Antibody Fv variants against a head-to-tail connector protein

Target, head-to-tail connector protein (residues unprefixed): MPEGIIAEVDEGFATIDFVDRSLRGPGLAKLIEIGGGESIDTLTRSGPRRQYRVPEGNAREAGLLDDPADAAPAPEPVVLPEGEPNEDWKFDQLKAYAADHDVDTDGMRSKAEVLAAIQGAGDPS

Starting Fv (heavy chain H:, light chain L:, each numbered sequentially): VH: QITLKESGPTLVKPTQTLTLTCTVSGFSLTDYFINWIRQPPGKALEWLGVIIFSGNTRYNAAFMSRLTITKDNSKNQVVLTMNNMDPVDTATYYCARGSEDKKYLSFAYWGQGTLVTVSS VL: DIQMTQSPSSLSASVGDRVTITCKASQDINDWLAWYQQKPGKAPKLLIYDALWRATGVPDRFSGSGYGTDFTFTISSLQPEDIATYFCQQSKYFPLTFGQGTKLEIK

Folding the sequences together gives this model.
Amino acid sequence: MPEGIIAEVDEGFATIDFVDRSLRGPGLAKLIEIGGGESIDTLTRSGPRRQYRVPEGNAREAGLLDDPADAAPAPEPVVLPEGEPNEDWKFDQLKAYAADHDVDTDGMRSKAEVLAAIQGAGDPS
Amino acid sequence: QITLKESGPTLVKPTQTLTLTCTVSGFSLTDYFINWIRQPPGKALEWLGVIIFSGNTRYNAAFMSRLTITKDNSKNQVVLTMNNMDPVDTATYYCARGSEDKKYLSFAYWGQGTLVTVSS
Amino acid sequence: DIQMTQSPSSLSASVGDRVTITCKASQDINDWLAWYQQKPGKAPKLLIYDALWRATGVPDRFSGSGYGTDFTFTISSLQPEDIATYFCQQSKYFPLTFGQGTKLEIK
Repeated sequence: MPEGIIAEVDEGFATIDFVDRSLRGPGLAKLIEIGGGESIDTLTRSGPRRQYRVPEGNAREAGLLDDPADAAPAPEPVVLPEGEPNEDWKFDQLKAYAADHDVDTDGMRSKAEVLAAIQGAGDPS
Repeated sequence: QITLKESGPTLVKPTQTLTLTCTVSGFSLTDYFINWIRQPPGKALEWLGVIIFSGNTRYNAAFMSRLTITKDNSKNQVVLTMNNMDPVDTATYYCARGSEDKKYLSFAYWGQGTLVTVSS
Repeated sequence: DIQMTQSPSSLSASVGDRVTITCKASQDINDWLAWYQQKPGKAPKLLIYDALWRATGVPDRFSGSGYGTDFTFTISSLQPEDIATYFCQQSKYFPLTFGQGTKLEIK
């Protein structure tokens, strides 16, 4: 539900990725209010952005997760094929790859659009 | 331009209540924490407490029984109240703000500080 | 409360020298460590946040490293304007706590 935030819940903990960087400050502020910095484990080796692992209840209280009473069943994790993205990948695989590589694909509805965005992200400025 | 400025009395007698006001400019108090930190002459900094977006507070337990931090978002003011002042509370008092991208508890912006002397 | 122990308490060095200051936390604070410079009569100035990142406008001769409990702050080539007291600060646990400082002087 929360746009700009990816949260993965596992074994009573939520791992939070603030894809929209403008949400990181306010989100961390709420988590600090709830449990202090002591409740926040900072993961520096898991990708291009720092991720934050917190108790699931704290993330829920901070509004970083969907309400479990109203949530649809979580989709299965997307397994990426080997190699580089191409038109044989499924739509959700391309979107997952884009997110992993910090490529914004919000609002795109076709594989061609997502694949073009992924390929354009390597474009020199 | 982001600024913070502490104001209030510079001399307080023992047992009196200290009230300091931090006036901020260039940002909204609904978006940032404001911390109070003090420094006794020649000594280390001591964190007193923080007030966050919602108006909720966290206090250093050493001062918690005497300390209140409040804010008025519309006036851009954060107020520190410290009861029962003692000569050992003589210090320069600062208000401070973090940057959004650097976690709110690493202080990129400080007021100039105000020296409060507690003596008879 | 987390104790932050700095070493040395004072240091004298020449212009151009490499200066190293250490900070030890009494327990694991991840990378939630900042370094400040403070000149007499002035508020502290943030130099390093998250153990290793320079704050905006801070010269690249200043650097930090460390994770967990042991942290290092380095000035690669000391300049005359670097005379100050330097503090570390942890932000992982309330209450936030500061090191006692290292007074840096020029020979």

All structures and effects on binding were computed from predicted complexes, not measured.

Variant 1. H:Ile52 to Leu changed a CDR-H2 residue that rested against helical target Glu33. Predicted binding improved, and this became the working design. Leucine kept that contact, while H:Phe53 and H:Ser54 gained backbone hydrogen bonds to Glu33. Moving the side-chain branch outward may have let the loop settle against the helix.

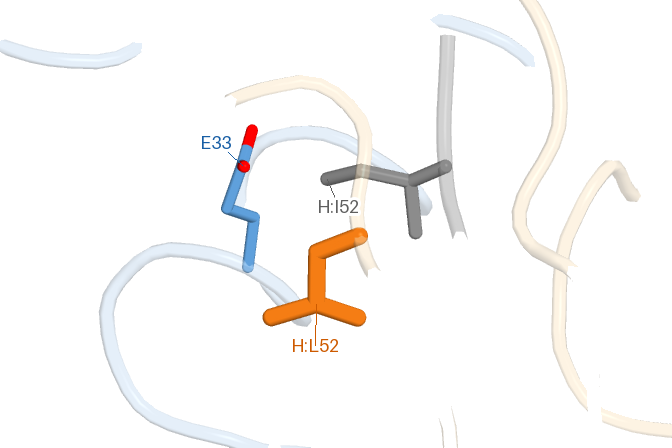
H:Ile52 to Leu beside target Glu33, with the old side chain gray, the new one orange and target residues blue. Each close-up shows one of several predicted models, with close polar atoms joined by dashes; a bond that most other predictions lack is treated as absent in the text.

Variant 2. H:Leu52 to Arg put a positive charge where leucine met Glu33. The modelled interface deteriorated sharply, and leucine stayed. No reliable pose emerged. Although arginine can pair with glutamate, its long, charged side chain probably suited this packing site poorly.

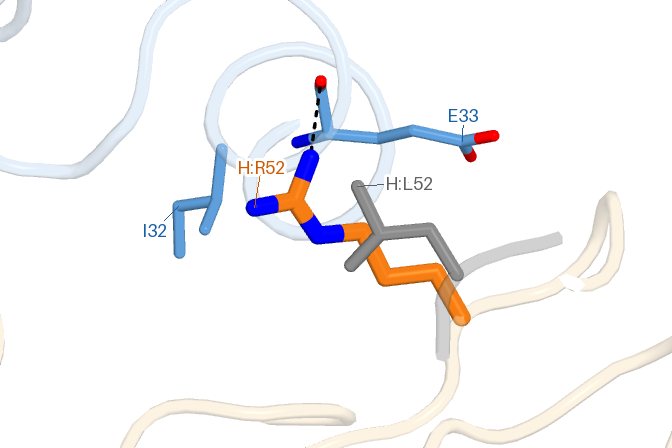
H:Leu52 to Arg, with target Ile32 and Glu33.

Variant 3. L:Asp50 to Pro altered a CDR-L2 residue that only grazed target Arg50. Predicted binding was greatly reduced, and the mutation was dropped. The complex could not be modelled with confidence. So marginal a contact hardly explained the loss; proline may have distorted the loop backbone.

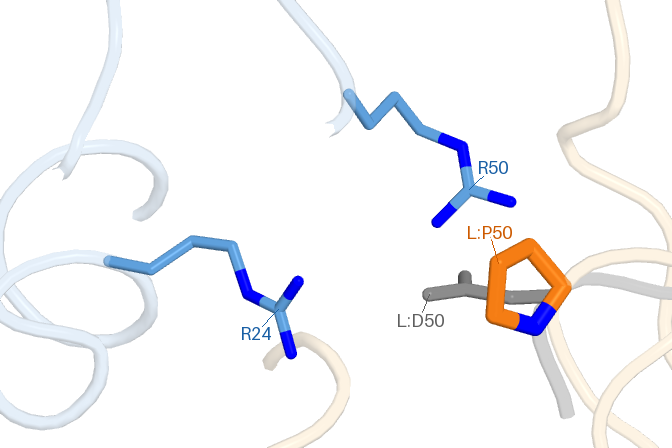
L:Asp50 to Pro, with target Arg24 and Arg50.

Variant 4. H:Leu52 to His, H:Asp101 to Ser and L:Trp32 to Thr were made together. The leucine had touched Glu33, and the CDR-H3 aspartate had formed a salt bridge with Arg21 and a backbone hydrogen bond with Gly25. The CDR-L1 tryptophan had covered Ile32, Gly37 and Ile40 and hydrogen-bonded to Thr42. The combination was predicted to impair binding severely and was discarded. It gave no dependable pose. Losing the broad indole surface was a plausible cause, but no mutation was isolated.

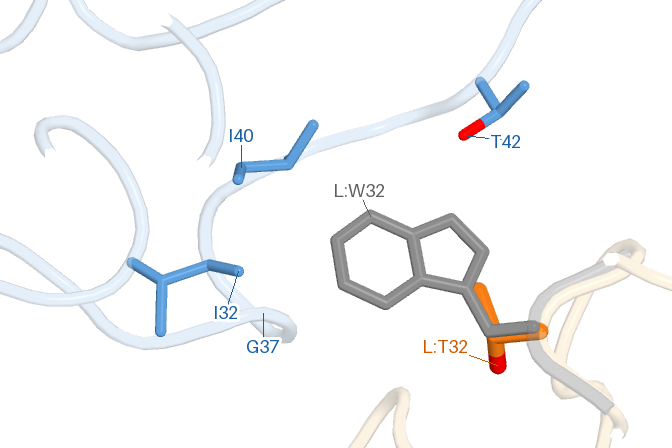
L:Trp32 to Thr, overlaid on the earlier pose, with target Ile32, Gly37, Ile40 and Thr42.

Variant 5. H:Phe53 to Asp replaced a CDR-H2 residue that lay against Ala29, Lys30 and Glu33, with a backbone hydrogen bond to the last. Predicted binding was much reduced, so phenylalanine remained. The Fv's placement became uncertain. Aspartate presumably gave up nonpolar packing while bringing negative charge near Glu33.

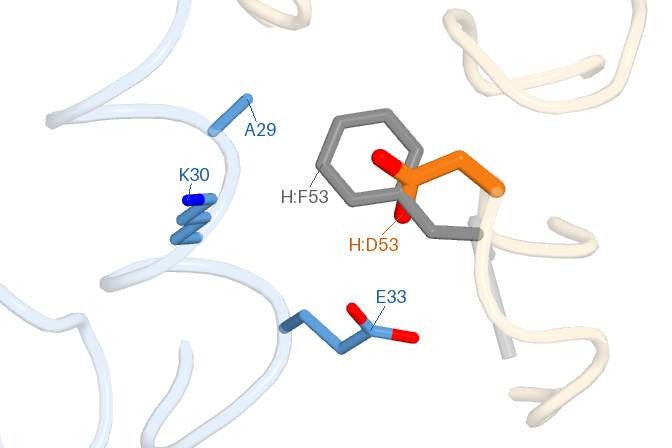
H:Phe53 to Asp, overlaid on the earlier pose, with target Ala29, Lys30 and Glu33.

Variant 6. L:Asn30 to Leu removed a CDR-L1 amide that touched Thr42 and hydrogen-bonded to its backbone. The modelled interface deteriorated markedly, and asparagine was kept. Leucine leaned on Asp41 instead, and L:Trp32 lost contact with target Ile32. The hydrogen bond, which a leucine side chain cannot make, probably helped align the loop with the target strand.

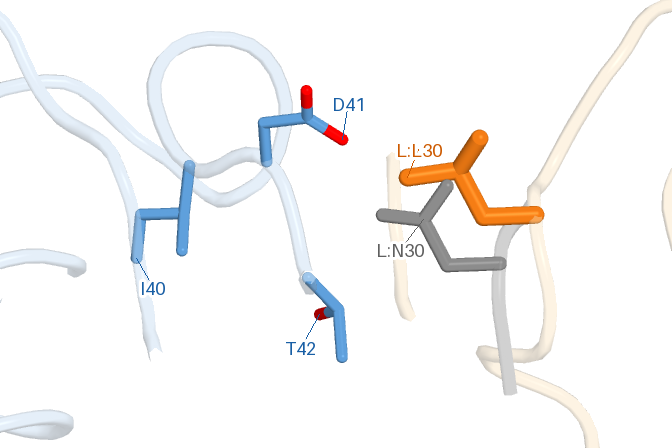
L:Asn30 to Leu, with target Ile40, Asp41 and Thr42.

Variant 7. L:Asp31 to Tyr changed the next CDR-L1 residue, which sat against Arg50 in a salt bridge. This was predicted to impair binding greatly and was not adopted. No trustworthy pose resulted. A bulky neutral ring was probably a poor substitute for the charge pair.

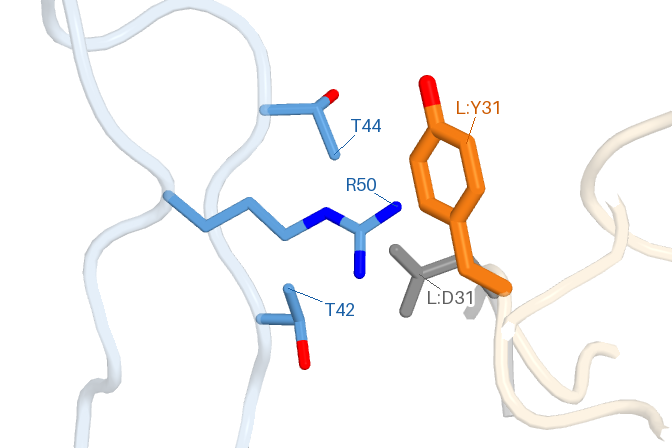
L:Asp31 to Tyr, with target Thr42, Thr44 and Arg50.

Variant 8. H:Phe53 to Glu put a longer acid in place of the ring over Ala29, Lys30 and Glu33. Predicted binding was sharply reduced, leaving the working design as it was. As with aspartate, the pose was unresolved, suggesting that extra reach could not make a carboxylate suit this helix face.

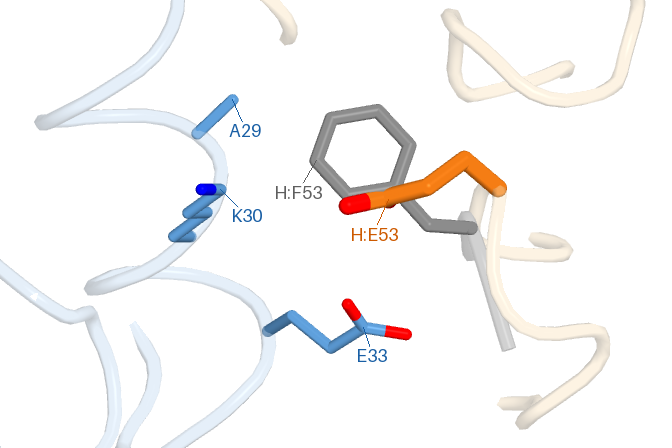
H:Phe53 to Glu, overlaid on the earlier pose, with target Ala29, Lys30 and Glu33.

Variant 9. L:Trp53 to Glu replaced a CDR-L2 ring that rested on Arg50. The modelled interface improved, and the mutation was carried forward. Glutamate formed a salt bridge with Arg50 and a hydrogen bond to the backbone of target Phe91. Elsewhere, L:Asp50 paired with Arg24, L:Asn30 hydrogen-bonded to Asp41 and L:Phe94 met Ile32, although L:Asp31 lost its packing against Arg50. Charge pairing appeared to serve this position better than aromatic contact.

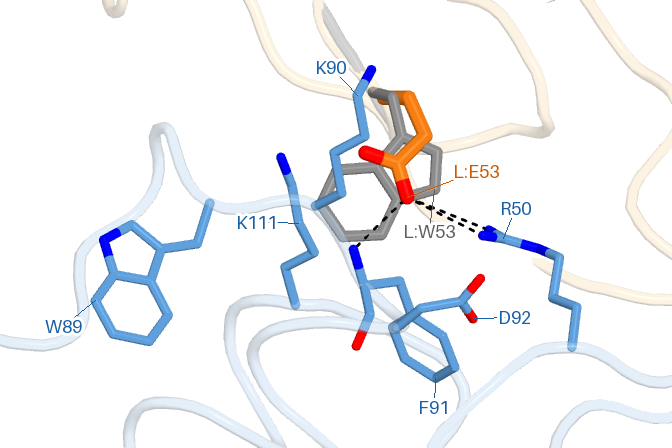
L:Trp53 to Glu, with the earlier binder overlaid on the new pose, near target Arg50, Phe91 and Lys111.

Variant 10. L:Lys92 to Arg altered a CDR-L3 residue that hydrogen-bonded to the backbones of Gly37, Glu38 and Ile40. Predicted binding was reduced, and lysine stayed. Arginine kept those bonds and added contact with Gly37, but CDR-H3 shifted: H:Lys103 left Gly25 and Pro26, and H:Tyr104 exchanged Ile32 for Gly25 and Ala29. The local contacts did not explain the loss.

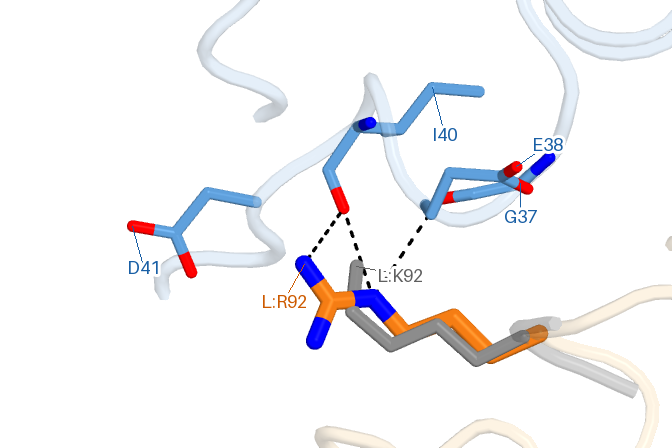
L:Lys92 to Arg, with target Gly37, Glu38, Ile40 and Asp41.

Variant 11. L:Leu52 to Asp changed a CDR-L2 residue that touched target Phe91 and Lys111. The mutation was predicted to improve binding and joined the working design. Aspartate formed a salt bridge with Arg50, L:Asp31 regained its packing there, and L:Glu53 paired with Arg21. H:Lys103 and L:Phe94 lost packing contacts. Another acid probably complemented this arginine-rich surface well enough to outweigh those losses.

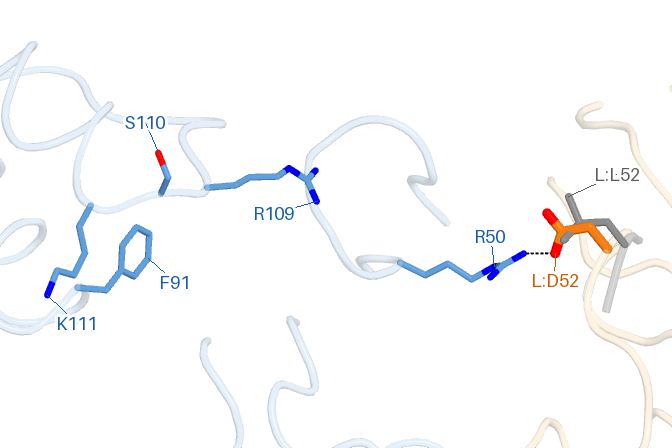
L:Leu52 to Asp, with target Arg50, Phe91 and Lys111.

Variant 12. H:Phe53 to Tyr, H:Leu105 to Ile and L:Asn30 to Ser were combined. The phenylalanine had contacted Ala29 and Glu33, the CDR-H3 leucine had rested on Ile32, and the asparagine had hydrogen-bonded to Asp41 and the Thr42 backbone. The modelled interface deteriorated severely, and none was kept. Tyrosine retained only Ala29, while isoleucine and serine scarcely reached Ile32 and Thr42, respectively. Target Ile32 gained L:Phe94 but lost H:Phe33. These conservative changes apparently loosened several contacts at once, though their effects could not be separated.

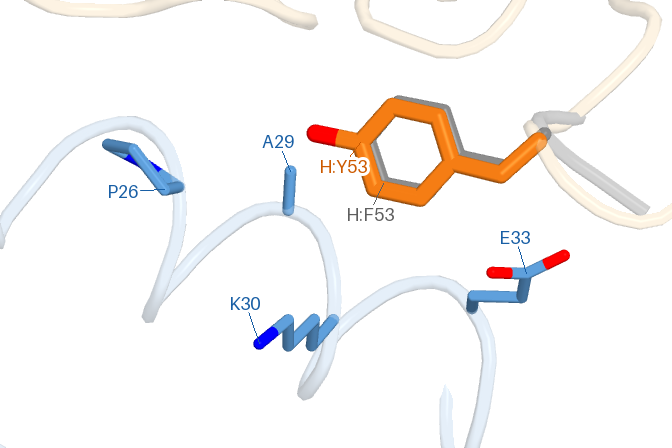
H:Phe53 to Tyr, with target Pro26, Ala29, Lys30 and Glu33.

Variant 13. L:Asp50 to Trp replaced a residue that by now made a salt bridge with Arg24 and a backbone hydrogen bond to Arg50. Predicted binding was reduced, so aspartate remained. Tryptophan kept the backbone bond and reached Leu28, but this nonpolar contact apparently did not repay the lost charge pair.

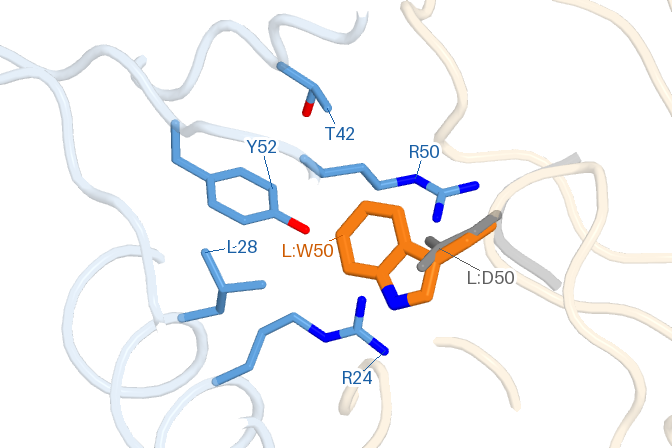
L:Asp50 to Trp, with target Arg24, Leu28 and Arg50.

Variant 14. L:Asp50 to Ile placed a smaller hydrophobic residue at the same site by Arg24 and Arg50. It was predicted to impair binding and was set aside. Isoleucine preserved the backbone bond and lay against Arg50, but could not pair with Arg24, again suggesting that the charge mattered.

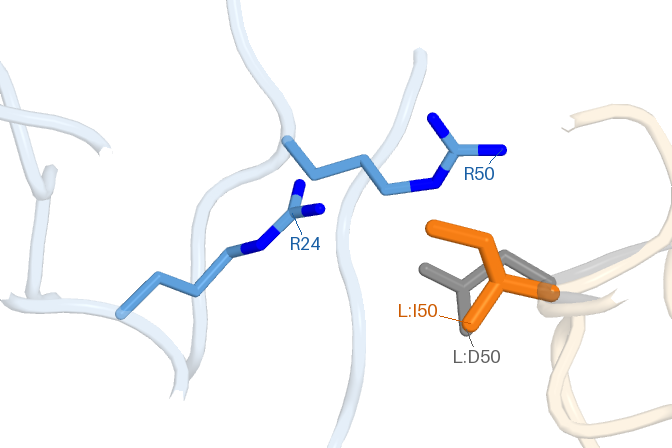
L:Asp50 to Ile, with target Arg24 and Arg50.

Variant 15. H:Leu52 to Phe came with two CDR-H3 mutations, H:Lys102 to Gly and H:Lys103 to Asn. The leucine had rested on Glu33, H:Lys102 had brushed Arg24 and Gly25, and H:Lys103 had lacked a consistent partner. Predicted binding improved, and all three entered the working design. Phenylalanine stayed against Glu33, glycine grazed Gly25 and Leu28, and asparagine lightly touched Leu28 and Ile32. H:Asp101 gained a backbone hydrogen bond to Arg24, H:Tyr104 met Pro26 and L:Phe94 returned to Ile32. The H:Phe53 backbone bond to Glu33 and the L:Glu53 bridge to Arg21 were lost. Removing positive charge near Arg24 or making the loop more flexible may have helped, but no single mutation could be credited.

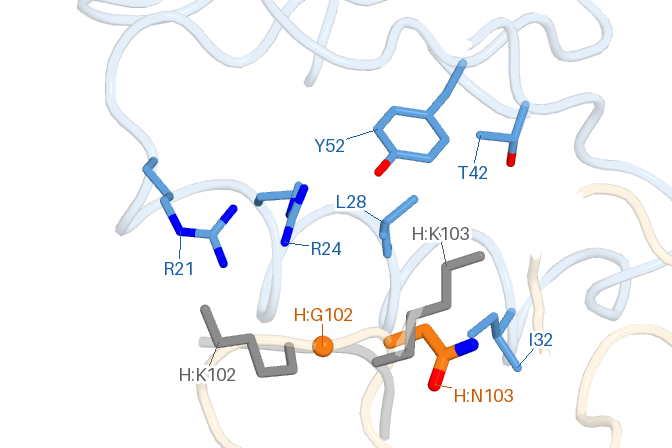
H:Lys102 to Gly and H:Lys103 to Asn, with target Arg21, Arg24, Leu28 and Ile32.

Variant 16. L:Tyr93 to Ser removed a CDR-L3 ring that lay against Glu38. Predicted binding was essentially unchanged, and the working design kept tyrosine. Serine still touched Glu38 and added a hydrogen bond to it, perhaps offsetting its smaller surface.

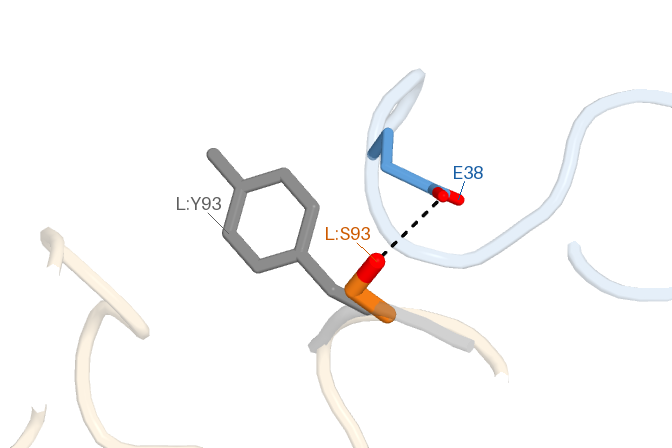
L:Tyr93 to Ser, with target Glu38.

The best design was variant 15, with predicted binding greatly improved over the start and a confidently modelled interface. It carried H:Ile52 to Phe, H:Lys102 to Gly, H:Lys103 to Asn, L:Leu52 to Asp and L:Trp53 to Glu.

Final sequence: VH: QITLKESGPTLVKPTQTLTLTCTVSGFSLTDYFINWIRQPPGKALEWLGVIFFSGNTRYNAAFMSRLTITKDNSKNQVVLTMNNMDPVDTATYYCARGSEDGNYLSFAYWGQGTLVTVSS VL: DIQMTQSPSSLSASVGDRVTITCKASQDINDWLAWYQQKPGKAPKLLIYDADERATGVPDRFSGSGYGTDFTFTISSLQPEDIATYFCQQSKYFPLTFGQGTKLEIK

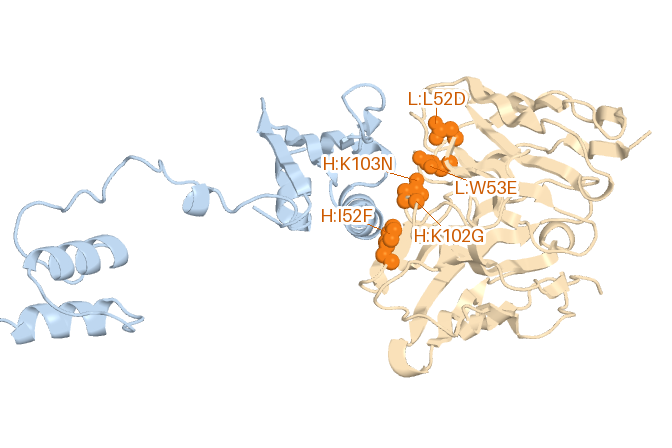
The final complex, with the target pale blue, the binder pale orange and side chains that differ from the start as orange spheres.

Overall, the predictions favored acids facing the target's arginines: L:Asp31, L:Asp52 and L:Glu53 around Arg50, and L:Asp50 at Arg24. Along the helix from Gly25 to Glu33 they favored hydrophobic or aromatic side chains, with Leu or Phe at H:52 and Phe at H:53. H:Phe33, H:Tyr104, H:Leu105, L:Trp32 and L:Phe94 completed that packing, though none was tested alone. From Gly37 to Thr42, the models favored hydrogen bonds to the target backbone from L:Asn30 and L:Lys92, while L:93 accepted either Tyr or Ser.

The predictions argued against arginine at H:52, acids at H:53, leucine at L:30, and nonpolar or aromatic replacements for L:Asp31 or L:Asp50. Even the mild change of L:Lys92 to Arg was disfavored. The value of a substitution depended on its surroundings: trading a ring for glutamate improved predicted binding beside Arg50 but sharply reduced it over the helix at Ala29.